# Reading a minibinder's interface with tubulin-specific chaperone A

The binder covers a helical face of tubulin-specific chaperone A from Hexacorallia. Arginines and lysines crowd much of this surface, with glutamates toward one end and nonpolar side chains in between. What does such a surface ask of an 87-residue minibinder?

Target sequence: MAAAVDPRLRQLKIKTGIVKRLAKEKTMYEKEVVDQGKKVENMIAENQDEHDIKKQKEVLEESRIMIPDCKRRLKTAYQDLSNLAAECEKDLSDKEDYIQAKQMLEQTVLED

Starting binder sequence: GISREELRALVRESLGRAERRGFDKAAAFLQFLDKQLAVLDNDDGEGAELLAAAILRAYERVTGLAAERPPTDEELRRLFDAVSAAV

A model of the two together, with the target as the first chain:
């Protein structure tokens, strides 16, 4: 009989994906805030309609408020993955899902 | 089944329709779905497939709700929460 599949491996893979996607989401909103800020600046410099500028500022604000939420969710997901990886180290450290989890933790930067 | 590329095209088509109809909050939700598809990109893990399925279900629901009238704030919040929980 093959060794029983350890359910922690599936959980490592899932939680690694969550960290990966939240980090990408945070970066996406950070880039969006920069791009929309430049767009607002250009609209003002071009003396575009005041109503259109106001609507663009609202789009910018919607992206900006997403960033603190993404950071909070990323920190939680990171901690959750870190805790699981610590539990798996003795038994599963040679498994691909564990290695991928550790690599994700190492490359993910948390911000205050 | 529908590919992620096909789903993204459908989301963008429905986004355009919502904008033309003045369904601004539905359009904002469809924009959110487009961004979530961008986050998925080529990711093919089990978690990514769960998120893709959640996005598809939310797309089907919002377009059904928007067929004759703008979706309500509560309807859209519920859909937003469902997709966010799948990330």
């Amino acid at each position: 009989m093959a060794a029983a599949v350890d359910p922690r491996l599936r959980q490592l893979k899932i939680k690694t994906g969550i960290v990966k996607r939240l980090a990408k989401e945070k970066t996406m909103y950070e880039k969006e805030v920069v791009d929309q800020g430049k767009k607002v600046e250009n609209m003002i410099a071009e003396n575009q309609d005041e109503h259109d500028i106001k609507k663009q500022k609202e789009v910018l604000e919607e992206s900006r408020i997403m960033i603190p939420d993404c950071k909070r969710r990323l920190k939680t997901a990171y901690q959750d993955l870190s805790n699981l990886a610590a539990e798996c180290e003795k038994d599963l450290s040679d498994k691909e899902d564990y290695i991928q989890a550790k690599q994700m933790l190492e490359q993910t930067v948390l911000e205050d | 089944g529908i590919s992620r590329e096909e789903l993204r095209a459908l989301v963008r088509e429905s986004l355009g329709r919502a904008e033309r109809r003045g369904f601004d909050k539905a359009a904002a939700f469809l924009q959110f779905l487009d961004k979530q598809l961008a986050v998925l990109d080529n990711d093919d893990g089990e978690g990514a497939e769960l998120l893709a399925a959640a996005i598809l279900r939310a797309y089907e629901r919002v377009t059904g709700l928007a067929a004759e009238r703008p979706p309500t704030d509560e309807e859209l919040r519920r859909l937003f929460d469902a997709v966010s929980a799948a990330v």

All structures here are computed, and every change in binding reflects how a structure prediction model rates that variant's interface, with nothing measured. Each candidate makes one replacement in the incumbent, the best binder so far.

## 1. Glu46 to Asp

For binding to the target, is Glu46 to Asp an upgrade or a downgrade? A predicted downgrade. From a binder loop, Glu46 forms a salt bridge with the target's Arg10, whereas the Asp variant cannot be placed reliably. Aspartate keeps the charge but is one carbon shorter, which suggests that reach matters here.

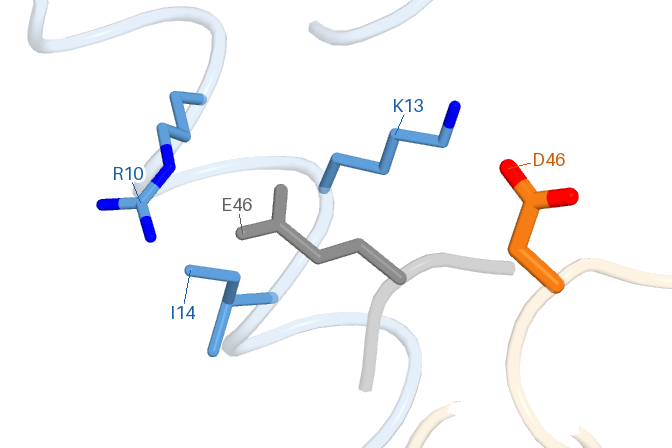
Glu46 to Asp, laid onto the earlier pose, with the old side chain gray, the new one orange and target Arg10, Lys13 and Ile14 blue. Only one of the repeated predictions is pictured each time, with dashes for its possible hydrogen bonds; a bond that most other predictions lack is treated as absent in the text.

## 2. Leu40 to Gln

Is Leu40 to Gln expected to increase the binder's affinity? No, a decrease is expected. Leu40, in the binder's second helix, only grazes the target's Arg21, and with glutamine the binding arrangement becomes uncertain. So faint a contact explains little; perhaps leucine supports the binder's own fold.

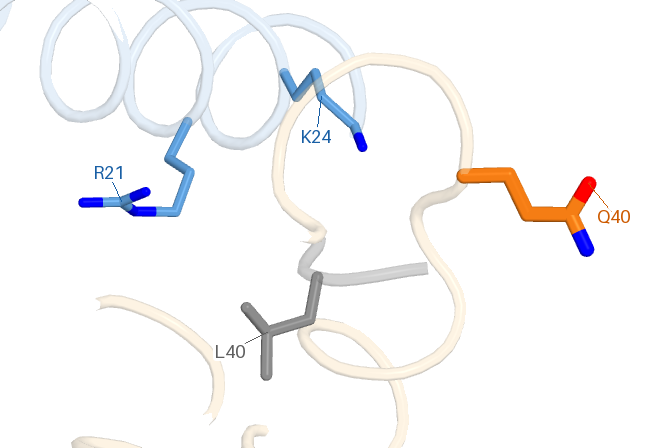
Leu40 to Gln, overlaid on the earlier pose beside target Arg21 and Lys24.

## 3. Gly47 to Trp

Suppose the incumbent acquires Gly47 to Trp: which way does binding move? Downward, by prediction. This loop glycine lies just within reach of the target's Arg21, and no dependable complex emerges with tryptophan. The large ring may lack room, or the loop may need a backbone shape that glycine adopts more easily.

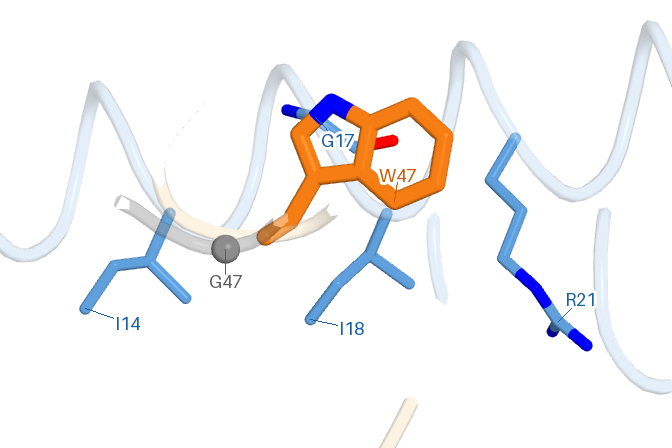
Gly47 to Trp, with target Ile14, Gly17, Ile18 and Arg21.

## 4. Lys35 to Gln

Does Lys35 to Gln improve recognition of the target? No, predicted recognition worsens. In the second helix, Lys35 does two jobs, resting against the target's Met28 and Tyr29 and forming a salt bridge with its Glu32. Glutamine is shorter and neutral, so it plausibly compromises both, though the variant's placement is too uncertain to tell.

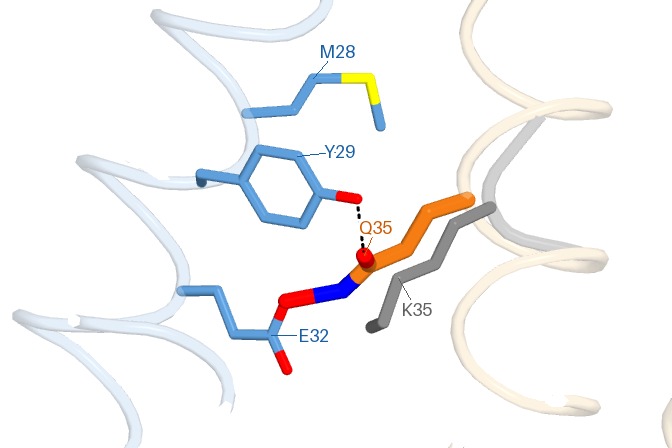
Lys35 to Gln, near target Met28, Tyr29 and Glu32.

## 5. Val39 to Tyr

Is Val39 to Tyr a step up or a step down? A step down in modelled binding. Val39, also in the second helix, nestles among the target's Arg21, Glu25 and Met28 and makes a backbone hydrogen bond with its Lys24. The tyrosine variant finds no convincing fit, perhaps because the ring overfills this space.

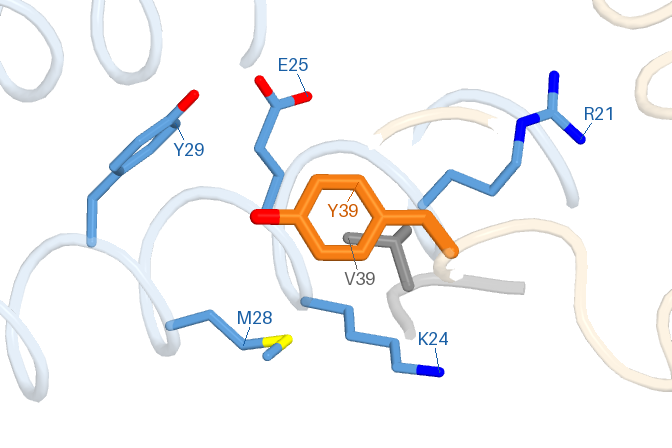
Val39 to Tyr, among target Arg21, Lys24, Glu25, Met28 and Tyr29.

## 6. Leu40 to Tyr

Should we expect higher affinity from Leu40 to Tyr? No, lower affinity is expected. Leucine's light contact with the target's Arg21 gives way to an unresolved interface. Since both a polar amide and an aromatic ring fare worse, leucine's aliphatic shape may matter, although the contacts do not show why.

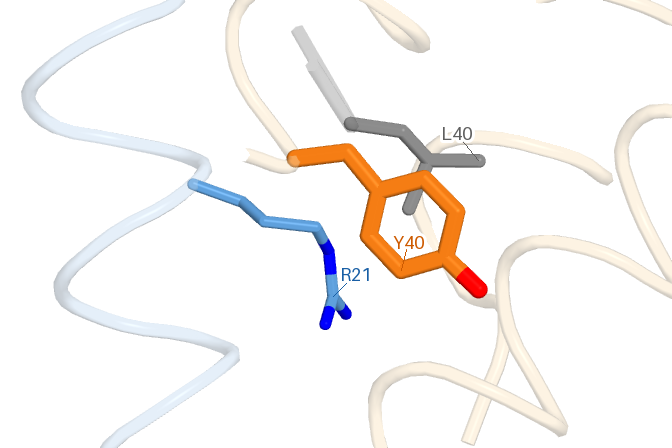
Leu40 to Tyr, beside target Arg21.

## 7. Gln36 to Tyr

If the incumbent takes on Gln36 to Tyr, where does binding go? Most likely down, according to the prediction. From the second helix, Gln36 donates a hydrogen bond to the target's Glu25. Tyrosine can donate one too, but its rigid ring probably holds the donor elsewhere, and the variant has no trustworthy placement.

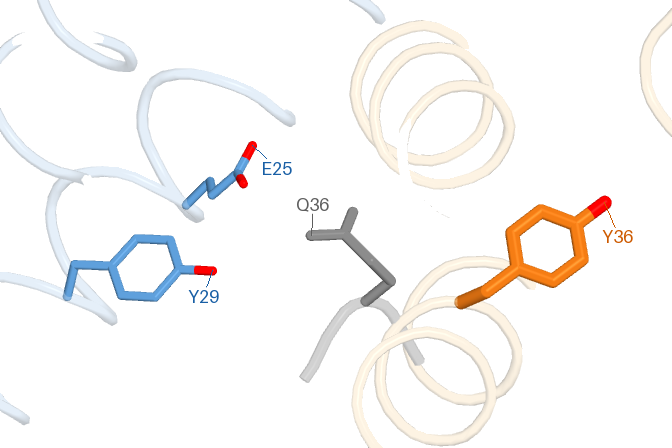
Gln36 to Tyr, superimposed on the earlier pose with target Glu25 and Tyr29.

## 8. Gln36 to Ser

Does Gln36 to Ser help the binder recognize its target? No, computed recognition declines. The complex becomes uncertain, and serine may be too short to preserve the hydrogen bond with the target's Glu25. With both larger and smaller donors losing, glutamine's length and flexibility seem to suit the gap.

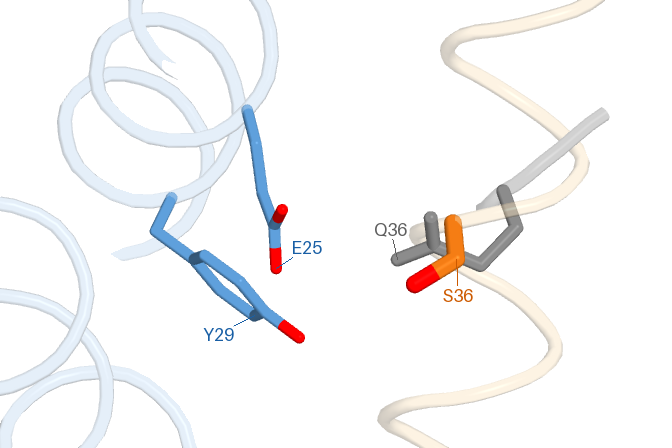
Gln36 to Ser, with target Glu25 and Tyr29.

## 9. Val39 to Ser

Is the Val39 to Ser variant an upgrade or a downgrade? A downgrade in predicted binding. Serine offers little nonpolar surface to replace valine's packing against the target's Arg21, Glu25 and Met28, and no clear binding mode appears. Taken with tyrosine, this suggests a need for something compact and hydrophobic.

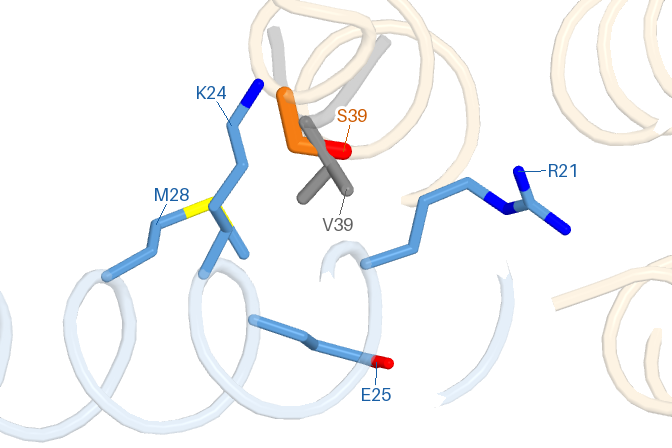
Val39 to Ser, laid onto the earlier pose among target Arg21, Lys24, Glu25 and Met28.

## 10. Val87 to Glu

Is Val87 to Glu expected to raise affinity? No, a drop is expected. The binder's last residue leans on the target's Leu22 and makes a backbone hydrogen bond with its Arg21. Glutamate leaves the placement in doubt, possibly because a charge suits that nonpolar contact poorly. The starting design is still the incumbent.

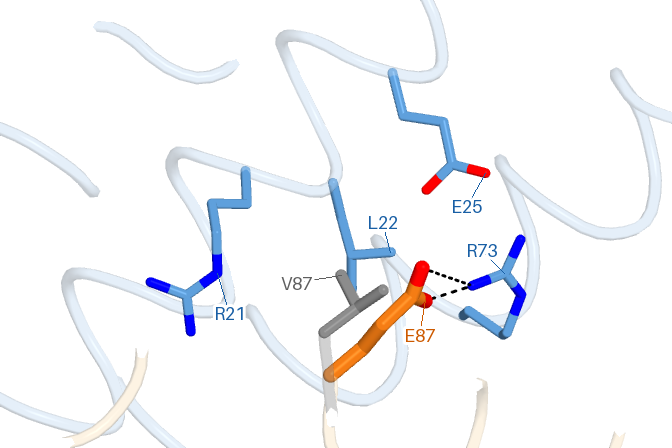
Val87 to Glu, with target Arg21, Leu22, Glu25 and Arg73.

## 11. Asp41 to Glu

Imagine the incumbent with Asp41 to Glu: which direction does binding take? Upward, the prediction says. Asp41, in the loop after the second helix, only brushes the target's Lys24, while Glu41 makes a backbone hydrogen bond with it.

Further along, binder Glu46 gains packing against the target's Lys13 and Ile14 and a backbone hydrogen bond with its Arg21, although binder Lys35 loses its packing against target Tyr29. One extra carbon, with the same charge, apparently lets the whole loop settle more closely. This candidate becomes the incumbent, and Glu41 is carried forward.

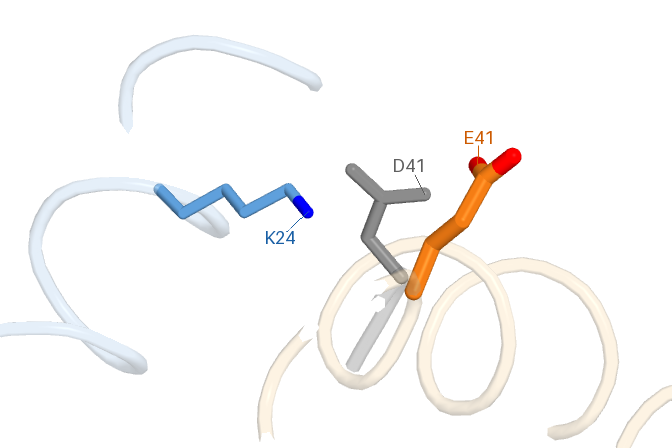
Asp41 to Glu, beside target Lys24.

## 12. Leu51 to Glu

Does Leu51 to Glu bring better recognition? No, predicted recognition is far worse. Leu51, in the third helix, has only a glancing contact with the target's Arg21. You might imagine glutamate forming a salt bridge there, but no reliable complex results. A charge may be costly where leucine provides nonpolar packing.

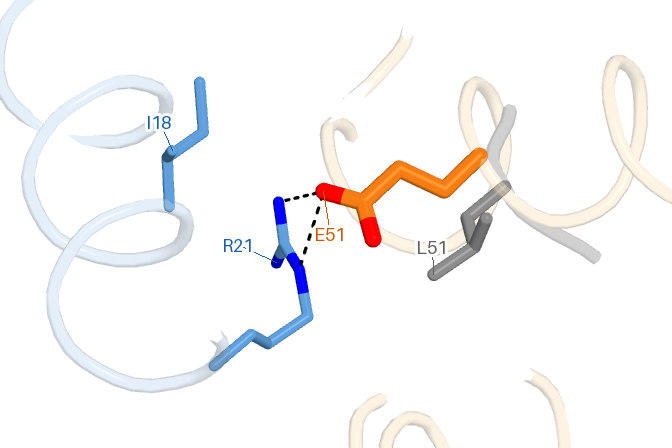
Leu51 to Glu, near target Ile18 and Arg21.

## 13. Val39 to Gln

Does Val39 to Gln count as an upgrade or a downgrade? A large downgrade, as modelled. In this incumbent, Val39 sits against the target's Arg21 and Glu25 and keeps its backbone hydrogen bond with target Lys24. The glutamine variant has no well-defined fit. Being longer and polar, it supports the inference that this spot prefers a small hydrophobic side chain.

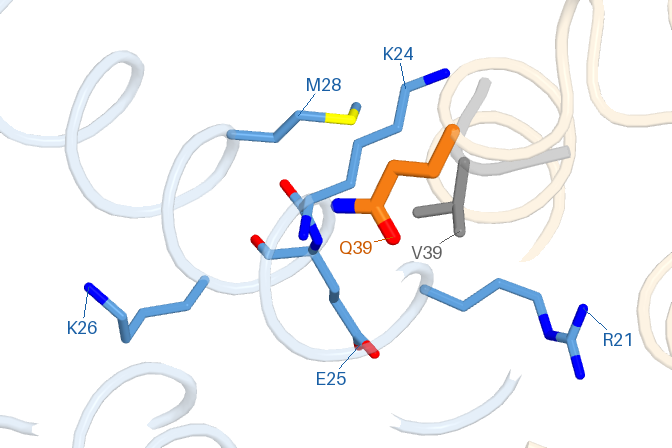
Val39 to Gln, overlaid on the earlier pose with target Arg21, Lys24, Glu25 and Met28.

## 14. Glu41 to Leu

Is a gain in affinity expected from Glu41 to Leu? No, a steep loss is expected. Glu41 has its backbone hydrogen bond with the target's Lys24, while the leucine variant cannot be positioned with confidence. Leucine has the same backbone, so the side chain presumably matters, perhaps through attraction to the lysine or by shaping the loop.

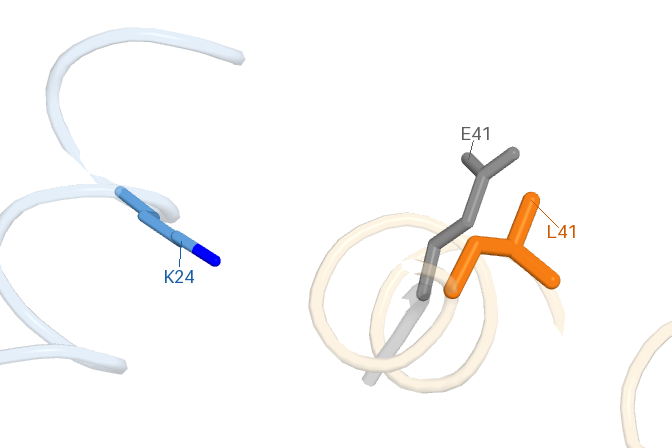
Glu41 to Leu, next to target Lys24.

## 15. Leu51 to Tyr

Were the incumbent to acquire Leu51 to Tyr, how would binding move? Sharply upward, by prediction. Yet tyrosine, like leucine, merely skims the target's Arg21, so its direct contact does not explain the gain.

The changes lie elsewhere: binder Lys35 now packs against the target's Tyr29 and Glu32, and binder Asp43 against its Arg21. The ring may brace the binder with nonpolar bulk that glutamate lacks. This candidate becomes the incumbent, carrying both Glu41 and Tyr51.

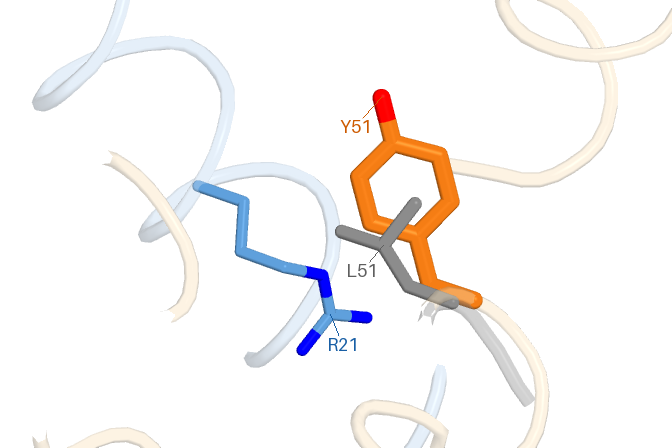
Leu51 to Tyr, beside target Arg21.

## 16. Glu46 to His

Does Glu46 to His sharpen recognition of the target? No, computed recognition falls a long way. Glu46 by now combines its salt bridge to target Arg10 with packing against the target's Lys13 and Ile14 and a backbone hydrogen bond to its Arg21. Histidine, mostly neutral, yields no credible arrangement. Together with aspartate, it suggests that both charge and length count.

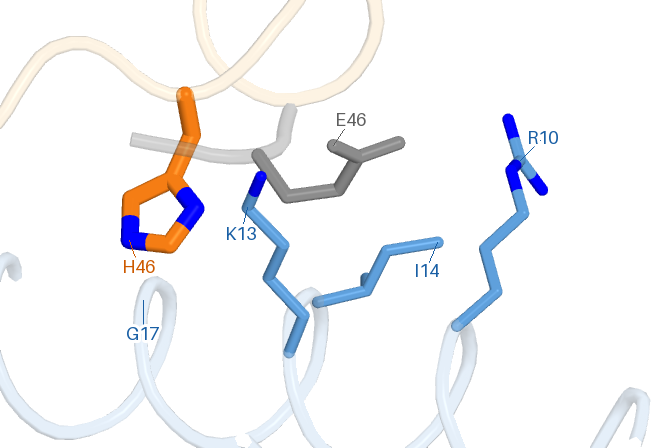
Glu46 to His, with target Arg10, Lys13, Ile14 and Gly17.

## 17. Val87 to Glu

With Glu41 and Tyr51 in place, is Val87 to Glu an upgrade or a downgrade? A large predicted downgrade. Glu87 still rests against the target's Leu22 and gains a salt bridge with its Arg73, but it loses the backbone hydrogen bond to target Arg21 and lies close to the like charge of target Glu25.

Packing also disappears between binder Lys35, Asp43 and Glu46 and target Glu32, Arg21 and Ile14, respectively. Repulsion and a looser overall fit appear to outweigh the new salt bridge.

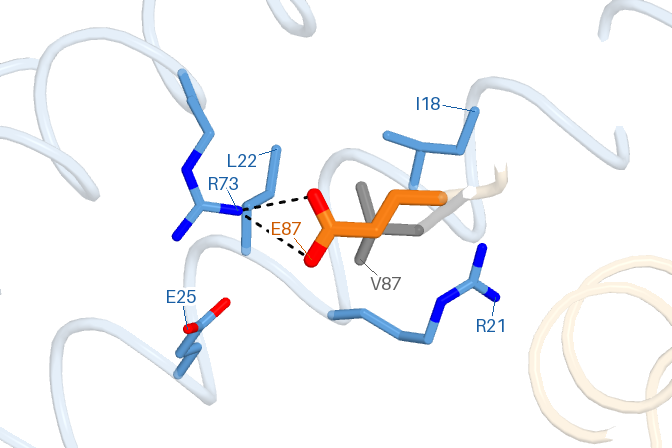
Val87 to Glu, among target Ile18, Arg21, Leu22, Glu25 and Arg73.

## 18. Asp43 to Ser

Is Asp43 to Ser expected to strengthen affinity? No, a large decrease is expected. This loop aspartate both lies against the target's Arg21 and forms a salt bridge with it. Serine can make hydrogen bonds but has no charge, and the complex becomes poorly defined. Losing the ion pair is the likeliest cause.

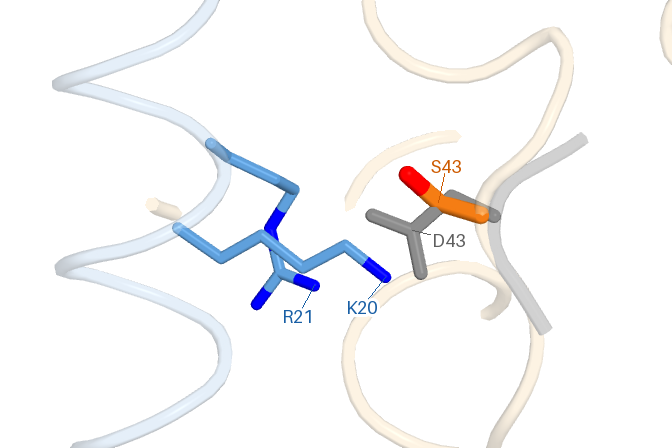
Asp43 to Ser, laid onto the earlier pose near target Lys20 and Arg21.

## What does this target want from a binder?

The best design overall is candidate 15, which combines Asp41 to Glu with Leu51 to Tyr. It is predicted to bind far better than the start, and its interface is modelled with confidence.

Final binder sequence: GISREELRALVRESLGRAERRGFDKAAAFLQFLDKQLAVLENDDGEGAELYAAAILRAYERVTGLAAERPPTDEELRRLFDAVSAAV

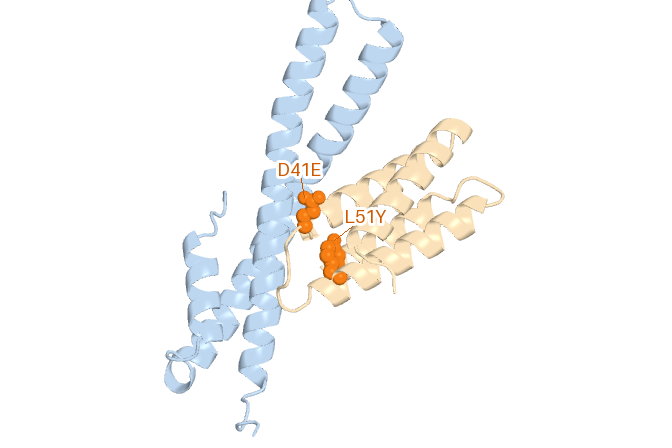
The whole final complex, with the target pale blue, the binder pale orange and the replaced side chains, Glu41 and Tyr51, as orange spheres.

The predictions favor an acidic binder loop along the target's basic stretch: Glu41 by target Lys24, Asp43 paired with target Arg21, and Glu46 reaching target Arg10. On the binder's second helix, they favor a long, positive Lys35 for target Glu32, the amide of Gln36 for target Glu25, and a compact, nonpolar Val39. Hydrophobic contacts complete the interface, with binder Val87 against target Leu22 and binder Phe32 and Phe80, neither varied here, against target Met66.

Binder positions with little direct contact also count, and there the predictions prefer Leu40, Gly47 and especially Tyr51. They argue against removing the loop's negative charges, shortening Glu46, putting bulk or polarity at position 39, or placing glutamate at 51 or 87 simply because a target arginine is nearby.